The target was the Gfo/Idh/MocA-like oxidoreductase N-terminal domain-containing protein from Gracilibacillus.

Target sequence: MVFQKVAIVGWNQEVNAYISFLKDGLIENVEVIAIYDKDKSMKRVVNYHYPEIPFYHDYKEMMRKETVDAVLSFHPSLLHTR

Starting antibody Fv, with heavy (HC) and light (LC) chains each numbered sequentially: VH: QVQLQESGPGLVKPSETLSLTCTVSGFSIKDYDLHWVRQAPGKGLEWLGVIFGSGVATYNTPFTSRLTISVDTSKNQFSLKLSSVTAADTAVYYCARGDEDDDDHWGQGTLVTVSS VL: EIVLTQSPDFQSVTPKEKVTITCRASQSESKRVHWYQQKPDQSPKLLIKHVSTLESGIPSRFSGSGSGTDFTLTINSLEAEDAATYYCQQLHSGIITFGQGTKLEIK

All structures, and the direction of every change in binding, were computed predictions that no measurement confirmed.

The first candidate, HC F52I in CDR-H2, came out behind the starting design in the prediction. The ring of HC Phe52 had rested against target Arg44, Val45 and Tyr48, along one helix. With isoleucine, no reliable binding pose emerged. A smaller, beta-branched side chain probably could not cover the same surface.

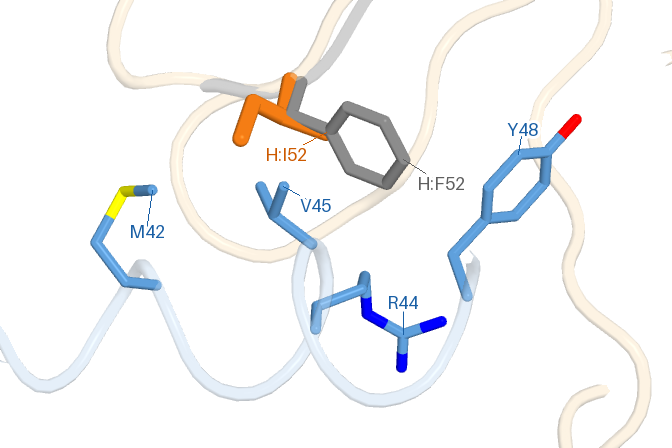
HC F52I overlaid on the earlier pose, with the old side chain in gray, the new one in orange and target Met42, Arg44, Val45 and Tyr48 in blue. Here and below, any dashes link polar atoms that lie close in one sampled model; a bond that most other predictions lack is treated as absent in the text.

Leucine at the same position, HC F52L, also fell behind in the prediction, and its placement on the target was uncertain. Leucine is hydrophobic without being beta-branched, so branching alone seemed a poorer explanation than the loss of the flat aromatic ring.

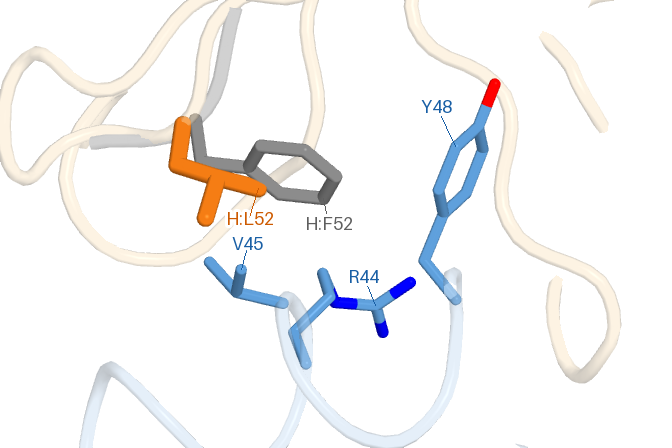
HC F52L overlaid on the earlier pose, beside target Arg44, Val45 and Tyr48.

The next mutation, LC R32F in CDR-L1, was predicted to trail the incumbent, still the starting design. LC Arg32 had hydrogen-bonded to the backbone of target Tyr48 and leaned on target Pro51. Phenylalanine offers no hydrogen-bond donor in its side chain and may have suited this polar spot poorly, although the modelled complex was too uncertain to show how.

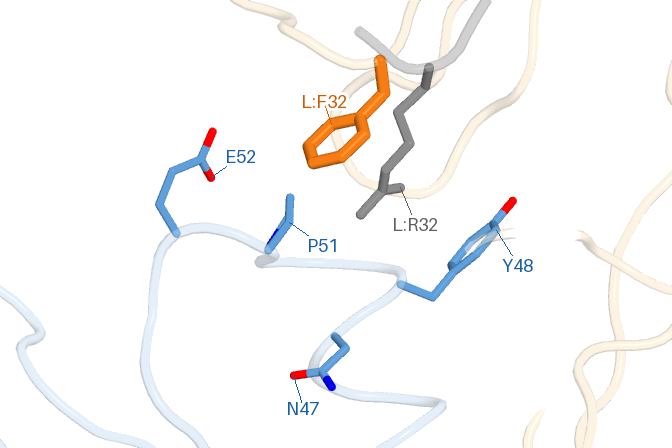
LC R32F with target Asn47, Tyr48, Pro51 and Glu52.

LC G94V, in CDR-L3, came out behind in the prediction. The backbone of LC Gly94 had formed a hydrogen bond with target Tyr48, whereas the valine candidate had no dependable pose. Glycine allows close approach and unusual backbone angles, and valine plausibly interfered with one or both.

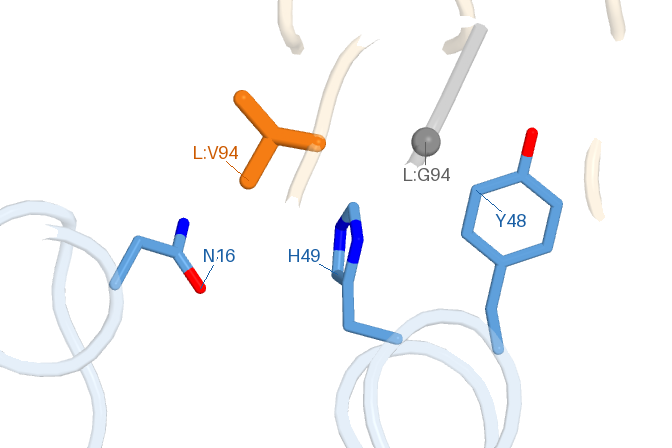
LC G94V with target Asn16, Tyr48 and His49.

With HC V56S in CDR-H2, the prediction was about level with the incumbent. HC Val56 had touched target Trp11, Met42 and Val45, of which the smaller serine kept only Val45. Elsewhere, HC Asp33 and HC His35 gained contact with target Tyr48 as HC Asp101 lost it, and LC Ser93 met target Tyr50. These shifts may have offset the lost hydrophobic packing. Valine was retained.

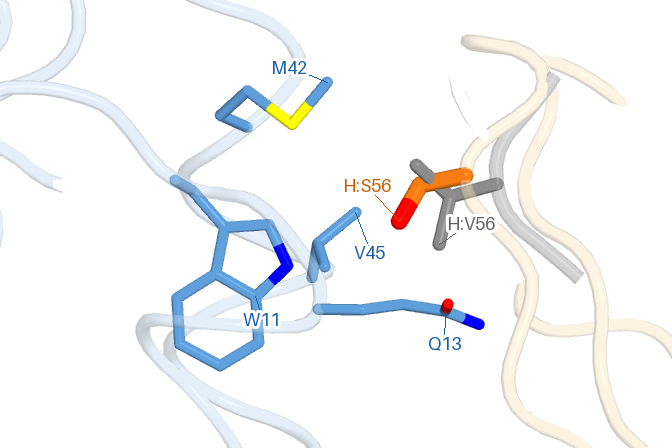
HC V56S with target Trp11, Gln13, Met42 and Val45.

A charge reversal, LC R32E, finished behind in the prediction. Glutamate could not donate the hydrogen bond that arginine had made to the backbone of target Tyr48, and a negative charge near backbone carbonyls would be expected to be unfavorable. This remained an inference, since the candidate could not be placed with confidence.

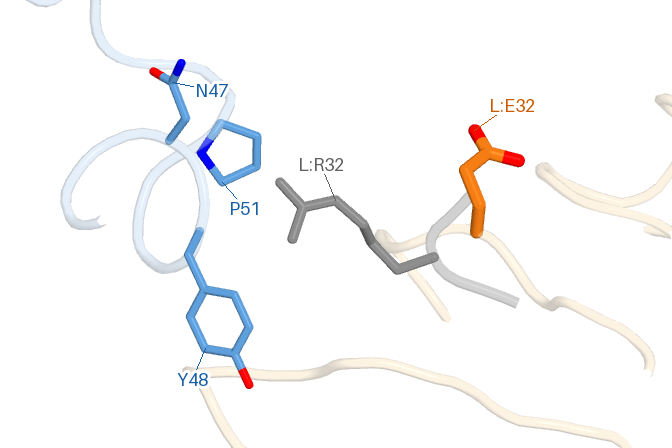
LC R32E overlaid on the earlier pose, beside target Asn47, Tyr48 and Pro51.

The candidate carrying HC F52M came out behind in the prediction and gave no trustworthy pose. Even flexible methionine apparently could not replace the ring against target Arg44, Val45 and Tyr48. Together with isoleucine and leucine, it suggested that this surface needed aromatic shape as well as hydrophobicity.

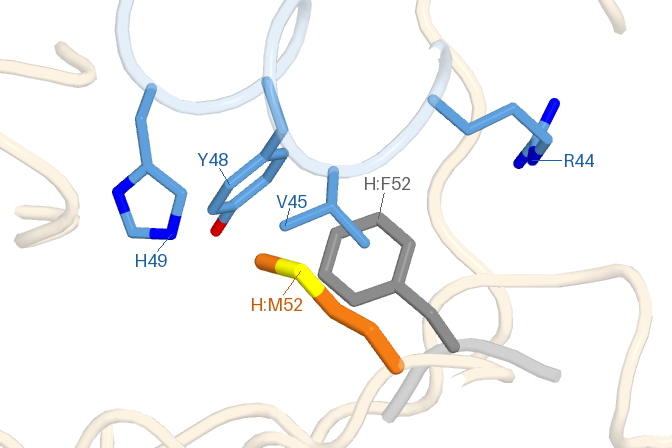
HC F52M with target Arg44, Val45, Tyr48 and His49.

LC L91D, in CDR-L3, landed behind the incumbent in the prediction. LC Leu91 had supplied a nonpolar surface for target Tyr48. No convincing complex was obtained with aspartate, which probably removed that packing while introducing a charge that would be costly to bury.

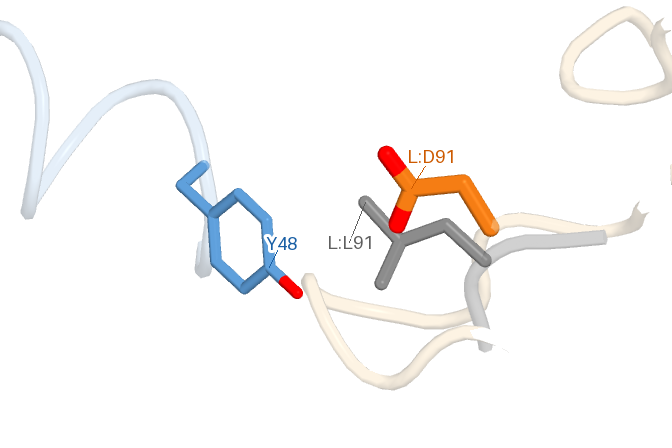
LC L91D overlaid on the earlier pose, beside target Tyr48.

HC S54N, in CDR-H2, came out ahead in the prediction. Serine had only grazed target Ser41, Met42 and Val45. Asparagine settled against target Ser41 and hydrogen-bonded to both its side chain and its backbone, so the longer amide seemed to bridge a gap that serine could not. HC His35 also gained contact with target Tyr48. This candidate became the incumbent.

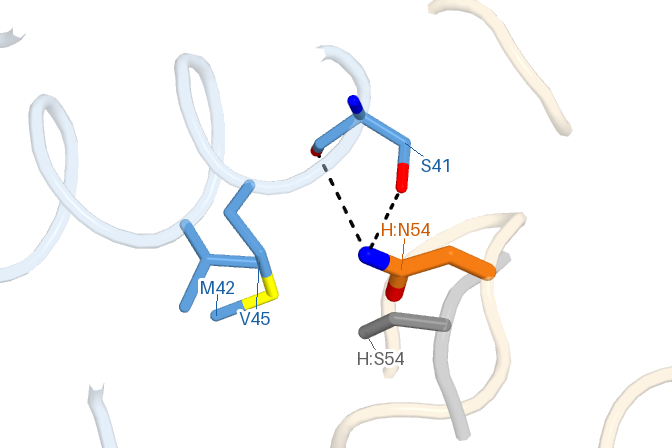
HC S54N with target Ser41, Met42 and Val45.

On that background, LC R32N ran roughly even in the prediction. Asparagine lost the hydrogen bond to the backbone of target Tyr48 and only brushed target Pro51, so the contacts did not explain the tie. Arginine's bond was apparently dispensable, at least here, and phenylalanine and glutamate may have suffered more from what they introduced than from what they removed. Arginine stayed.

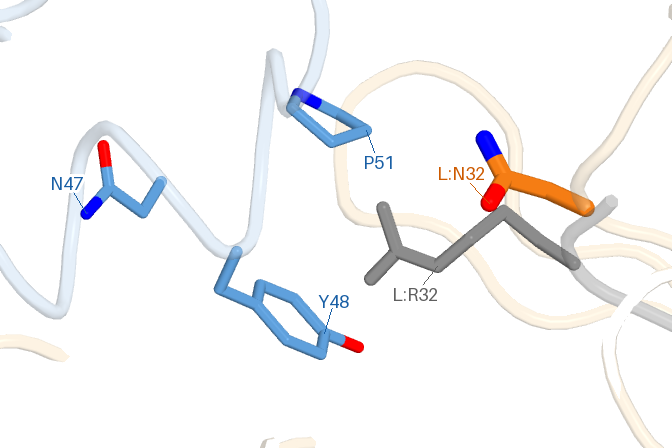
LC R32N with target Asn47, Tyr48 and Pro51.

The mutation HC D33W, in CDR-H1, put its candidate far behind in the prediction. In the incumbent, HC Asp33 formed a salt bridge with target Arg44 and touched target Tyr48. Tryptophan removed the charge and added considerable bulk. Either could have been responsible, and without a reliable pose the two could not be separated.

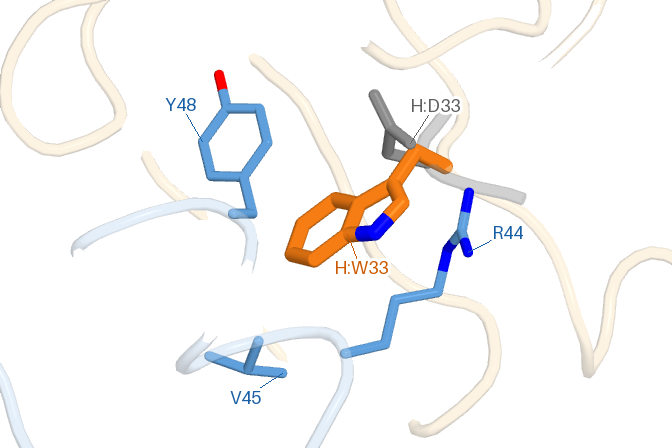
HC D33W overlaid on the earlier pose, beside target Arg44, Val45 and Tyr48.

At the neighboring position, HC Y32H moved ahead of the incumbent in the prediction. Tyrosine and histidine each made only glancing contact with target Arg44, which left the gain without an evident cause at the interface. The mutation was carried forward alongside HC S54N.

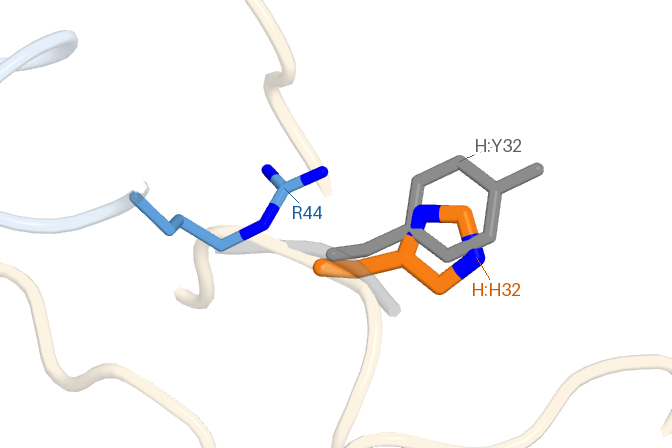
HC Y32H with target Arg44.

LC S93R, in CDR-L3, came out ahead in the prediction. Serine had hydrogen-bonded to target Lys23. Arginine lay against target Ser20, Lys23 and Tyr50, hydrogen-bonded to the side chain and backbone of Ser20, and formed a salt bridge with target Asp24. Its reach and positive charge appeared to outweigh losses elsewhere: HC Val56 no longer met target Trp11, and the backbone hydrogen bond from HC Ala57 to target Gln13 disappeared. This candidate took over as the incumbent.

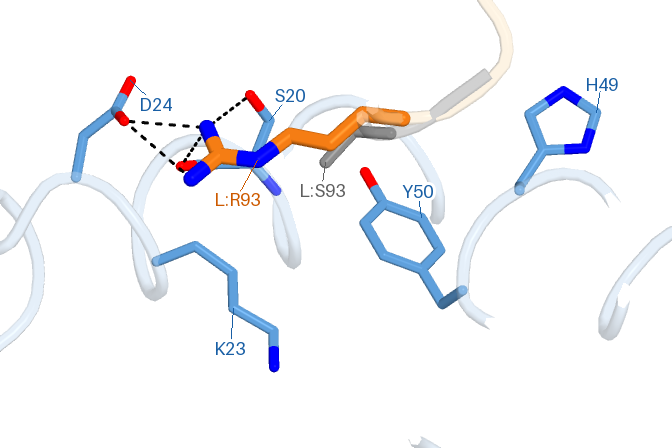
LC S93R with target Ser20, Lys23, Asp24, His49 and Tyr50.

For HC N54Y, the prediction placed the candidate behind. Tyrosine still touched target Ser41 but lacked asparagine's hydrogen bond to it, and HC Phe52 lost its contact with target Arg44. The earlier gain at this position therefore seemed to reflect a well-placed polar group more than added size. Asparagine was kept.

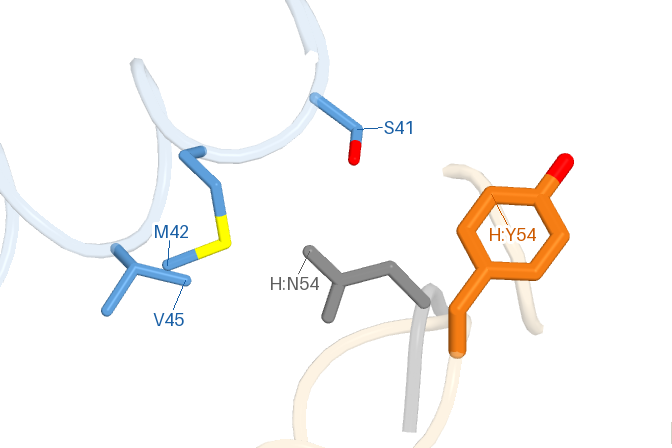
HC N54Y with target Ser41, Met42 and Val45.

LC G94M came out far behind in the prediction. Methionine reached target Trp11, Asn16 and His49, but glycine's backbone hydrogen bond to target Tyr48 was gone. HC Val50 also parted from that tyrosine, and LC Arg93 lost its hydrogen bonds to target Ser20. Consistent with the valine result, a side chain here probably displaced the loop at a cost that new packing could not repay.

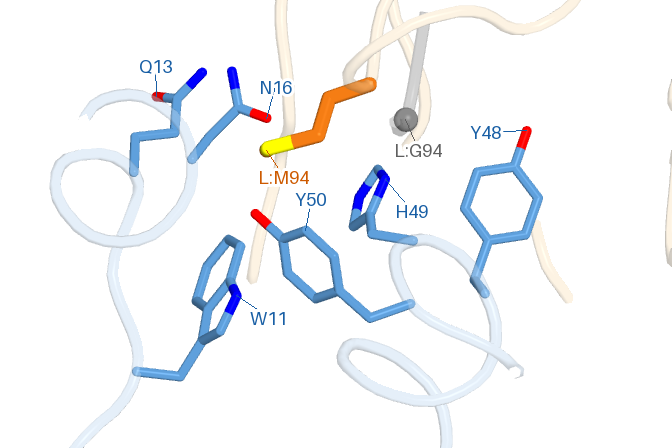
LC G94M with target Trp11, Gln13, Asn16, Tyr48, His49 and Tyr50.

The best design overall combined HC Y32H, HC S54N and LC S93R, and it finished far ahead of the starting design in the prediction.

Final sequence: VH: QVQLQESGPGLVKPSETLSLTCTVSGFSIKDHDLHWVRQAPGKGLEWLGVIFGNGVATYNTPFTSRLTISVDTSKNQFSLKLSSVTAADTAVYYCARGDEDDDDHWGQGTLVTVSS VL: EIVLTQSPDFQSVTPKEKVTITCRASQSESKRVHWYQQKPDQSPKLLIKHVSTLESGIPSRFSGSGSGTDFTLTINSLEAEDAATYYCQQLHRGIITFGQGTKLEIK

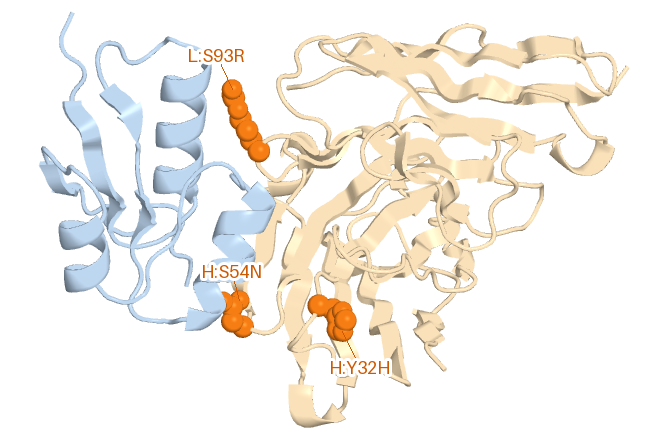
The whole final complex, with the target in pale blue, the binder in pale orange and the side chains that differ from the start as orange spheres.

The predictions favored a binder built around target Arg44 and Tyr48. Arg44 was met by acidic side chains at HC Asp33 and HC Asp99, and by a backbone hydrogen bond from HC Asp31. Tyr48 was enclosed by HC His35, HC Val50, HC Phe52 and LC Leu91, with hydrogen bonds from LC Arg32 and LC Gly94. Among the residues compared in this core, the preferences were aspartate at HC 33, an aromatic ring at HC 52, a nonpolar side chain at LC 91 and glycine at LC 94.

Around the core, predicted binding benefited from polar side chains long enough to reach a partner: asparagine at HC 54 for target Ser41, and arginine at LC 93 for target Ser20 and Asp24. Histidine was preferred to tyrosine at HC 32 for no clear structural reason, while serine at HC 56 and asparagine at LC 32 were tolerated. The predictions disfavored aliphatic replacements at HC 52, bulky rings at HC 33, HC 54 and LC 32, negative charge at LC 32 and LC 91, and both side chains tried in place of LC Gly94.